# Binding the strand and helix of a BrnT toxin

The nanobody covers a surface of a bacterial BrnT family toxin where a strand lies beside a helix. The strand offers backbone groups and nonpolar side chains, while the helix mixes acidic and hydrophobic residues.

Target sequence: MDAKLSWNETKRQINLQKHGLDFASAGVVLDSRYRLDIPVVRGAELRTMSMSYAMGFLAVLTVVHTARDASIRIISFRRASREEREAYLVWIENECDEP

Starting nanobody: AVQLQASGGGFVQPGGSLRLSCAASGFTFRYATMGWFRQAPGKEREFVSAIYLINDVTYYADSVKGRFTISRDNSKNTVYLQMNSLRAEDTATYYCARDRSGSLLDPEAFQRYAVWGQGTQVTVSS

Modelled complex:
Amino acid sequence: MDAKLSWNETKRQINLQKHGLDFASAGVVLDSRYRLDIPVVRGAELRTMSMSYAMGFLAVLTVVHTARDASIRIISFRRASREEREAYLVWIENECDEP
Amino acid sequence: AVQLQASGGGFVQPGGSLRLSCAASGFTFRYATMGWFRQAPGKEREFVSAIYLINDVTYYADSVKGRFTISRDNSKNTVYLQMNSLRAEDTATYYCARDRSGSLLDPEAFQRYAVWGQGTQVTVSS
Repeated sequence: MDAKLSWNETKRQINLQKHGLDFASAGVVLDSRYRLDIPVVRGAELRTMSMSYAMGFLAVLTVVHTARDASIRIISFRRASREEREAYLVWIENECDEP
Repeated sequence: AVQLQASGGGFVQPGGSLRLSCAASGFTFRYATMGWFRQAPGKEREFVSAIYLINDVTYYADSVKGRFTISRDNSKNTVYLQMNSLRAEDTATYYCARDRSGSLLDPEAFQRYAVWGQGTQVTVSS
């Protein structure tokens, strides 16, 4: 991980209660070799939705985050929706380019 | 086989309009990131516009903002570039492209794109 993670602690607790996933563990997605990033606009703020399969969870997980100076601010961490999972799997399949 | 076919170029007077089309086949269209680039003779290929088809987030080069609009039609697997208020400096060959995996790259970077269509010529002159 090249950058530090940061978050609002109240939001971390809410996310943990709601989704069972700790922001502190978002590296399982953010450090993934097979990470898909999609921009998300929320008002004037540009956020990134990162998705990756995480074998320890047997699921595609989604992290929403934004840049803060030398850190990545985590906004949410949850299992991917059906549509997000489909996008991820299709993206994996679309990678046909050889090095 | 993945294919992209750009069309709709032509000759137009300054201030005129053209609509470019990029027909896609061989991949699942609605989840791709698609881009338009252009290259004038003797110049480097430059970014024009991009769209994330999953959620319609769009990007534009500063030089075309307010004049060009990227859009899509999922039923035709086609991306469009509506070009209004054309200027002589818009003269170039226009290329459409689909992203590669490796999601950390900027949508404006040509290295983000792995599949390229044939170009279509746009010439703006009196």

All structures and binding outcomes here come from computation rather than measurement. Numbering runs sequentially along each chain, without an antibody scheme.

Initially, the binder's CDR1 loop meets target helix residues Glu86, Ala87 and Val90, CDR2 covers target strand residues Ile38 and Pro39, and CDR3 reaches target Trp91 and Glu95. Each trial edits the template, meaning the best binder so far, and is compared with it.

## CDR3 and the end of the helix

What do Arg98His and Ser101Asn do in CDR3?

Prediction: They are expected to reduce affinity. In the template, Ser101 lies against target Trp91 and hydrogen-bonds to target Glu95, while Arg98 grazes target Asn94. The variant cannot be placed reliably, so disruption of these contacts is only an inference.

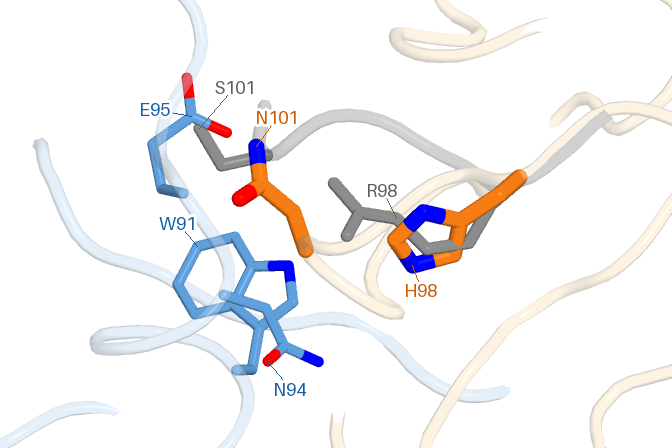
Arg98His and Ser101Asn overlaid on the template's pose, with old side chains gray, new ones orange, and target Trp91, Asn94 and Glu95 blue. Dashes in these pictures mark polar contacts in a single prediction; the description keeps to bonds found in a majority of the models.

What about Gly102Trp and Leu104Gln, further along the loop?

Prediction: Enhanced affinity is expected, and both enter the template. Where glycine only brushes target Trp91, tryptophan rests against target Tyr34, Trp91 and Ile92 and hydrogen-bonds to the Ile92 backbone. Glutamine replaces a marginal leucine contact with hydrogen bonds to the target backbone at Arg33 and Arg35. Either edit could supply the gain.

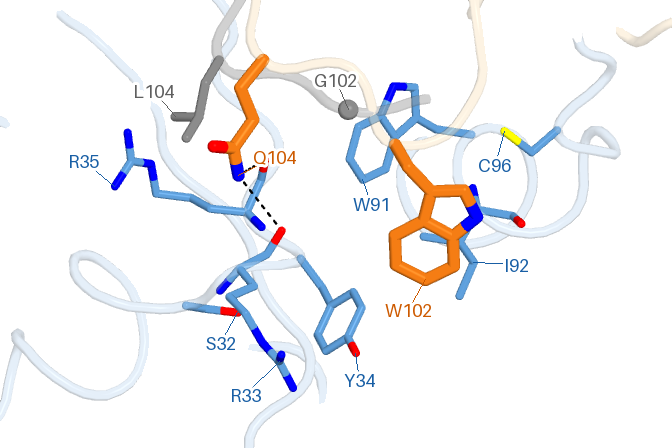
Gly102Trp and Leu104Gln in the new pose, with target Arg33, Tyr34, Arg35, Trp91 and Ile92.

## CDR1 and CDR2 across helix and strand

How does CDR1 respond to Arg30Pro with Tyr31Phe?

Prediction: The pair is expected to reduce affinity greatly, and no dependable pose emerges. Proline cannot keep arginine's salt bridge to target Glu86, and phenylalanine lacks the hydroxyl that lets tyrosine hydrogen-bond to that acid. Both losses may matter.

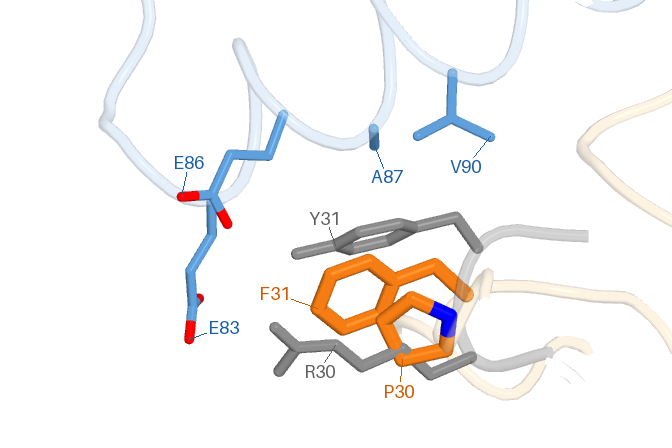
Arg30Pro and Tyr31Phe beside target Glu83, Glu86, Ala87 and Val90.

What follows from Tyr31Trp in CDR1 and Asn55Glu in CDR2?

Prediction: A large reduction in affinity is expected, with the placement uncertain. Tryptophan may fit poorly where tyrosine meets target Glu86. Glutamate's side chain cannot donate a hydrogen bond, so the link from binder Asn55 to the target Pro39 backbone is probably lost.

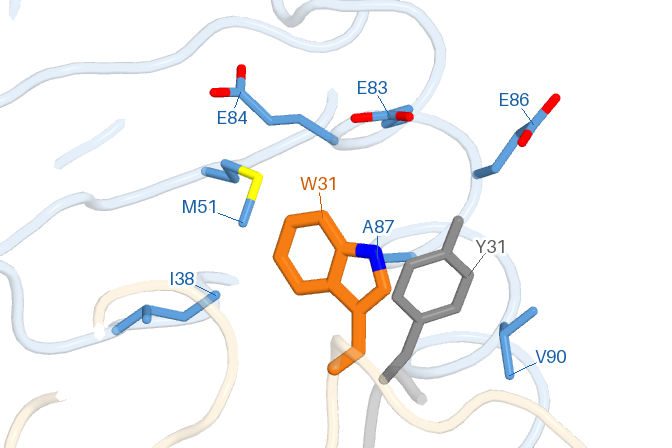
Tyr31Trp with target Glu86, Ala87, Val90 and their neighbours.

How do Val57Leu in CDR2 and Arg98Gln in CDR3 fare?

Prediction: They are expected to reduce affinity sharply. The template sets Val57 against target Pro39 and Arg98 against target Asn94. Added bulk or lost charge could be responsible, but there is no trustworthy pose to distinguish them.

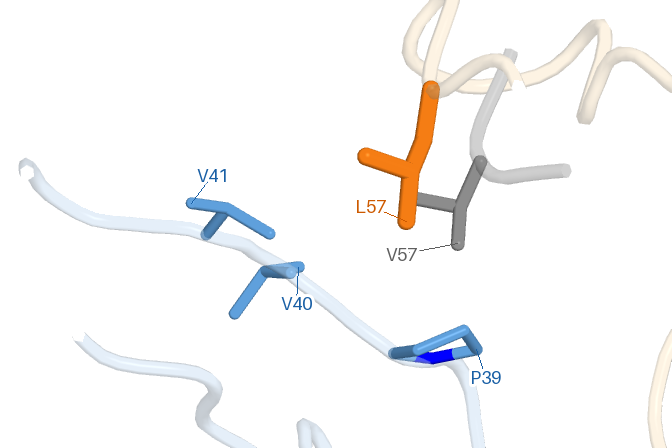
Val57Leu near target Pro39, Val40 and Val41.

What if Ile54Leu in CDR2 accompanies the reversal Trp102Gly?

Prediction: This is expected to enhance affinity, and both edits are kept. The binder shifts, and leucine extends isoleucine's contact with target Ile38 to target Met51, Glu83, Glu84 and Ala87, bridging strand and helix. Tryptophan's packing disappears, but Gly102 forms a backbone-to-backbone hydrogen bond with target Asp37. Together these gains appear to outweigh the losses, which include the bond from binder Gln104 to target Arg35.

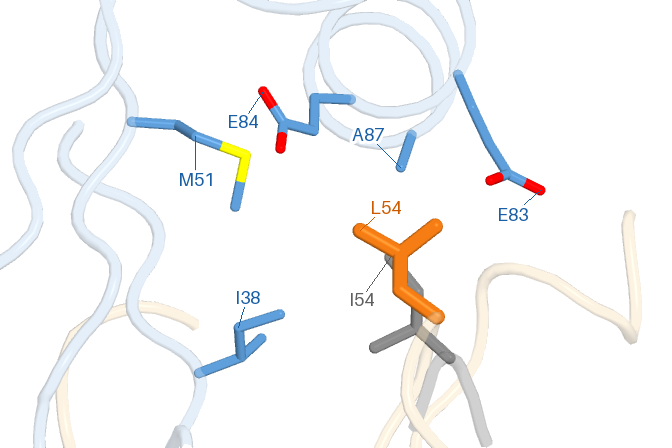
Ile54Leu among target Ile38, Met51, Glu83, Glu84 and Ala87.

What does Asn55Met do alone in CDR2?

Prediction: Reduced affinity is expected. The binder adopts a different pose, with methionine against target Ile38, Met49, Glu84 and Ala87. That packing apparently fails to replace asparagine's hydrogen bond to the target Pro39 backbone.

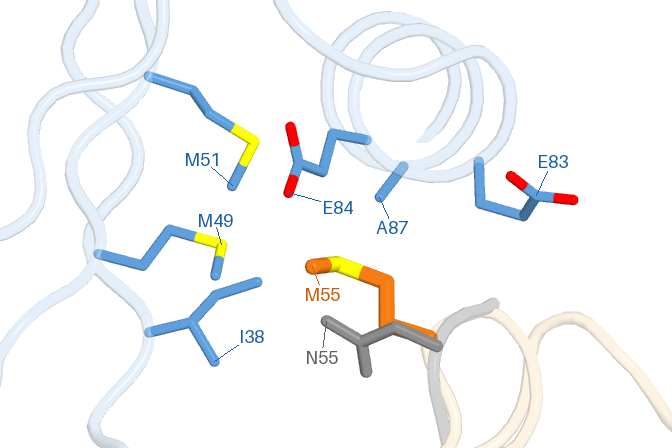
Asn55Met in the new pose, with target Ile38, Met49, Glu84 and Ala87.

And Tyr31Val alone in CDR1?

Prediction: It is expected to reduce affinity. In a shifted pose, valine touches target Ala87, Val90 and Trp91 but loses tyrosine's contact with target Glu83 and hydrogen bond to Glu86. Binder Tyr52 and Leu53 also leave target Ile38, suggesting that Tyr31 helps position the neighbouring loop.

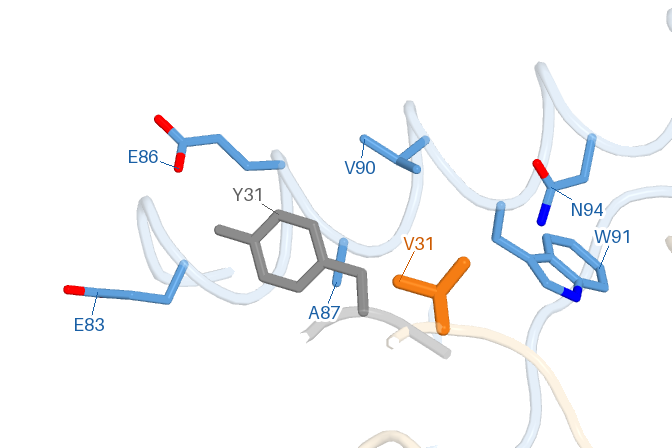
Tyr31Val beside target Glu83, Glu86, Ala87, Val90 and Trp91.

What comes of pairing Tyr52Ile and Asn55Val in CDR2?

Prediction: Affinity is expected to fall steeply, and the pose is unresolved. The edits remove a ring that covers target Ile38 and Pro39 and an amide that bonds to the Pro39 backbone. Branched aliphatic side chains may be poor substitutes for either.

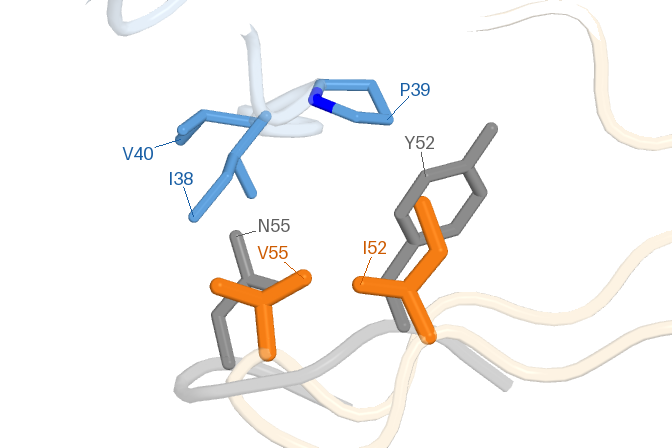
Tyr52Ile and Asn55Val with target Ile38, Pro39 and Val40.

## The loops around target Asp37, Pro39 and Trp91

How does Gly102Glu affect CDR3?

Prediction: It is expected to reduce affinity greatly. The backbone bond to target Asp37 vanishes, and glutamate only skims target Trp91. Glycine's small size and flexibility probably permit the close approach to the strand.

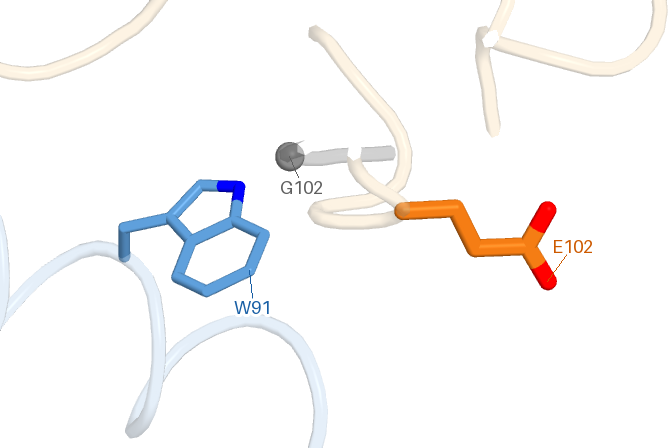
Gly102Glu in the new pose, beside target Trp91.

What about Tyr31Met in CDR1 with Arg100Trp in CDR3?

Prediction: Lower affinity is expected. Methionine stays against target Glu86, Ala87 and Val90 but makes no hydrogen bond to Glu86. Tryptophan replaces arginine's glancing contacts with packing against target Glu98, apparently too little to compensate.

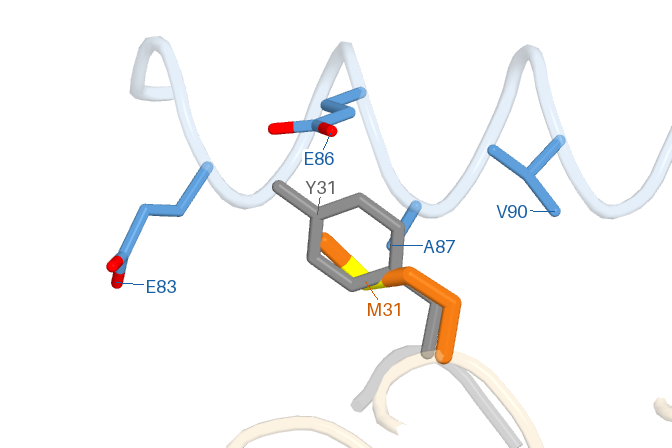
Tyr31Met facing target Glu83, Glu86, Ala87 and Val90.

Where do Ala32Ser in CDR1 and Tyr59Phe in CDR2 lead?

Prediction: They are expected to enhance affinity, and both carry forward. Neither residue at binder position 32 touches the target steadily, and either ring at 59 rests on target Pro39. Binder Leu105 gains contact with that proline, but the edited residues' own contacts do not explain the improvement.

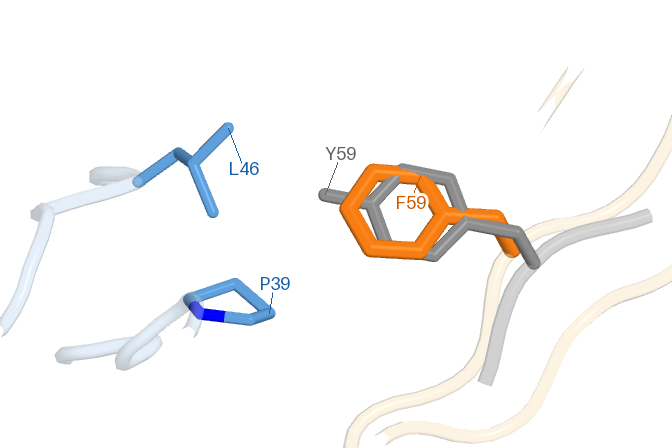
Tyr59Phe near target Pro39 and Leu46.

What is the effect of Tyr31Arg in CDR1 with Ser101His in CDR3?

Prediction: Much lower affinity is expected, without a reliable pose. Although arginine complements the helix's negative charge, it may not reproduce tyrosine's fit against target Glu86, Ala87 and Val90. Histidine also adds bulk where serine just reaches target Trp91.

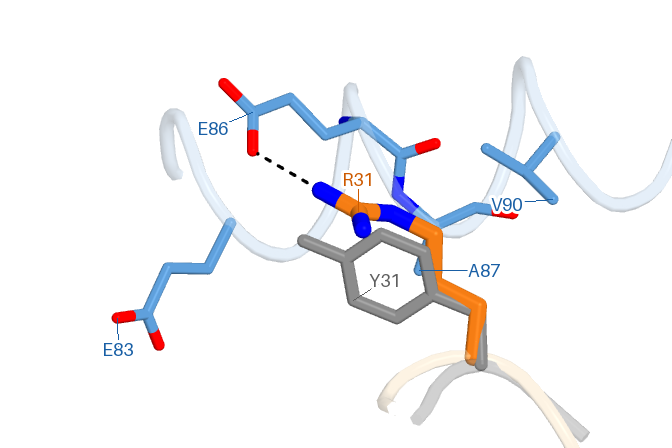
Tyr31Arg with target Glu83, Glu86, Ala87 and Val90.

How do Arg30Leu and Ser101Asn fare in those same loops?

Prediction: They are expected to reduce affinity severely, leaving the placement unclear. Leucine cannot form the salt bridge that binder Arg30 now makes with target Glu83. Ser101Asn, near target Trp91, appears in a second unfavourable pair, though its own effect is not isolated.

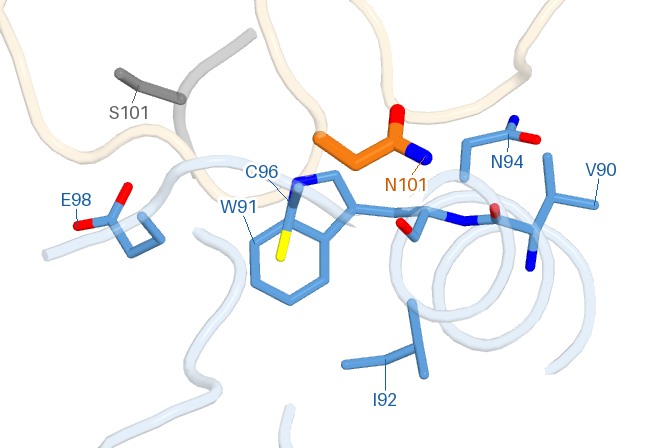
Ser101Asn overlaid on the template's pose, near target Trp91, Asn94 and Glu98.

What happens with Phe59Pro in CDR2 and Gly102Leu in CDR3?

Prediction: A reduction in affinity is expected. Proline gives up the ring's contact with target Pro39, while leucine trades the bond to target Asp37 for packing against target Trp91 and Ile92. The pose shifts and binder Leu105 leaves the strand, so a looser hold there is a plausible cause.

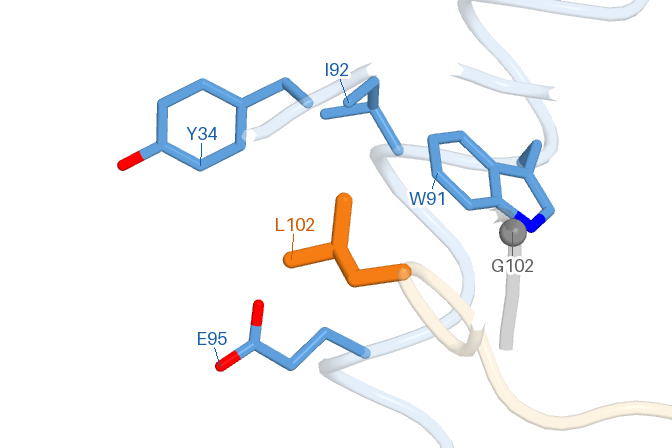
Gly102Leu in the new pose, with target Tyr34, Trp91, Ile92 and Glu95.

And with Asn55Leu in CDR2 and Arg100Asn in CDR3?

Prediction: These are expected to reduce affinity greatly, and no convincing pose results. Binder Arg100 has only faint contact with target Trp91 and Glu98, whereas Asn55 bonds to the target Pro39 backbone. Losing that bond would fit the other trials at 55, though either edit may contribute.

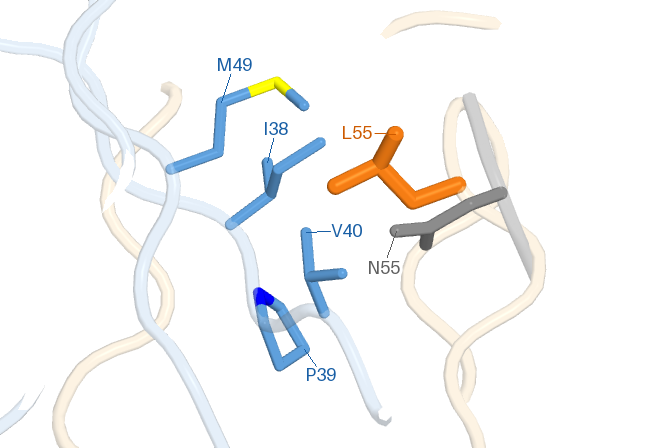
Asn55Leu overlaid on the template's pose, near target Ile38, Pro39, Val40 and Met49.

What do Leu53Pro and the reversal Phe59Tyr do to CDR2?

Prediction: Affinity is expected to decline. Packing dwindles to a light touch both between binder position 53 and target Ile38 and between binder position 59 and target Pro39. Binder Leu105 loses that proline too, suggesting poorer coverage of the strand's nonpolar face.

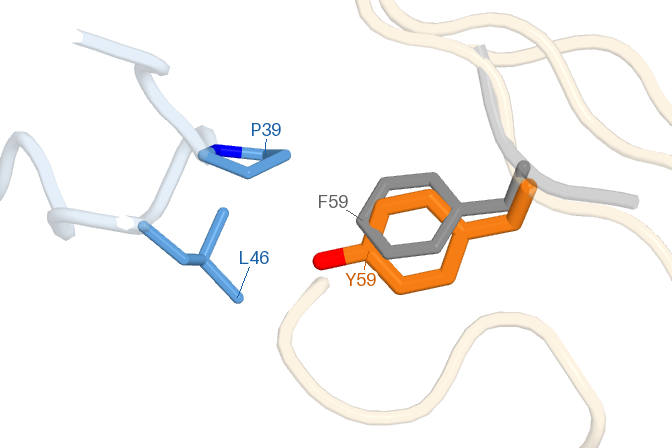
Phe59Tyr beside target Pro39 and Leu46.

## The helix face and the periphery of CDR3

How does Tyr31Met in CDR1 behave by itself?

Prediction: It is expected to reduce affinity sharply. No pose is dependable, but this single edit suggests that a flexible, nonpolar chain cannot replace tyrosine's ring on the helix and its hydrogen bond to target Glu86.

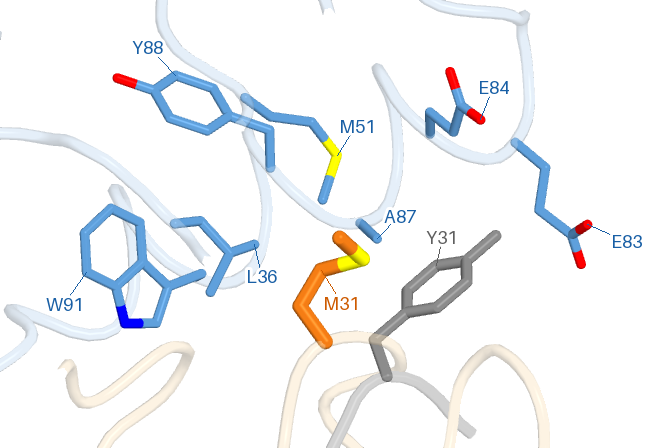
Tyr31Met overlaid on the template's pose, near target Met51, Glu83, Ala87 and Trp91.

What does Tyr113Asn do, late in CDR3?

Prediction: It is expected to enhance affinity and joins the template. Neither side chain holds a steady target contact, so the effect is presumably indirect. Binder Gln104 gains packing against target Asp37, Ile38 and Pro39, while binder Leu105 releases the first two and binder Phe59 releases the third.

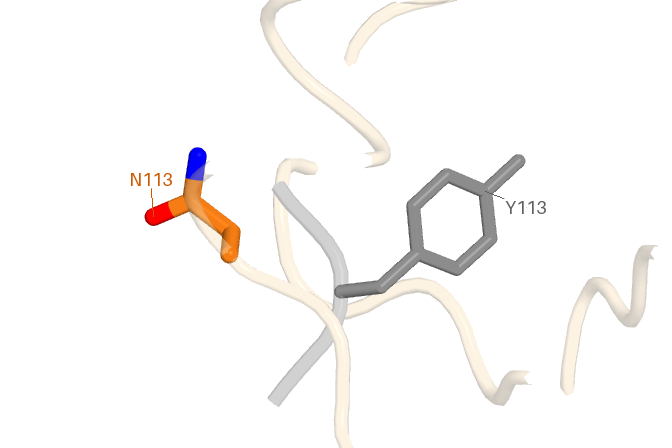
Tyr113Asn in the new pose, with no target residue close enough to draw.

## The whole interface

The best design carries Ala32Ser, Ile54Leu, Tyr59Phe, Leu104Gln and Tyr113Asn. Together they are expected to enhance affinity greatly over the start, and the interface is modelled with confidence.

Final nanobody: AVQLQASGGGFVQPGGSLRLSCAASGFTFRYSTMGWFRQAPGKEREFVSAIYLLNDVTFYADSVKGRFTISRDNSKNTVYLQMNSLRAEDTATYYCARDRSGSQLDPEAFQRNAVWGQGTQVTVSS

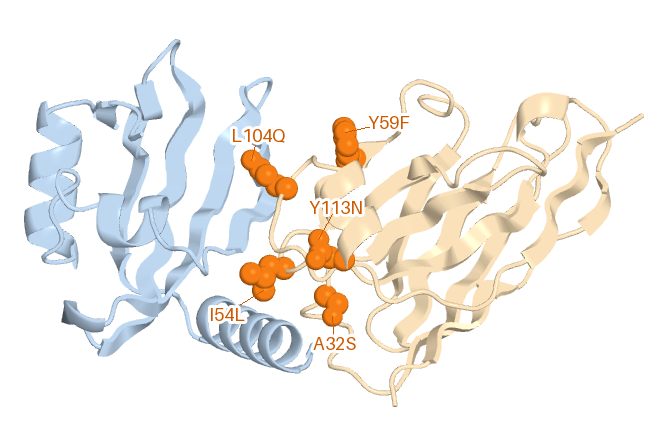
The final complex, with the target pale blue, the binder pale orange and side chains that differ from the start as orange spheres.

On the helix, the predictions favor tyrosine at binder position 31, combining ring packing with a hydrogen bond to target Glu86. Binder Leu54 spans helix and strand, and binder Arg100 ends up in a salt bridge with target Glu98.

Along the strand, they favor aromatic or aliphatic cover for target Ile38 and Pro39 from binder Tyr52, Leu53, Val57 and Leu105. Hydrogen bonds accompany that cover: binder Asn55 to the target Pro39 backbone, binder Gly102 to the target Asp37 backbone, and binder Gln104 to target Thr48.

They disfavor replacing binder Tyr31 or Asn55, and enlarging Gly102 once it pairs with the strand, although tryptophan there belongs to a favourable pair in an earlier pose. Removing binder Arg30 or Arg98, enlarging Ser101 and adding loop prolines also look unfavourable, but that evidence comes only from paired edits.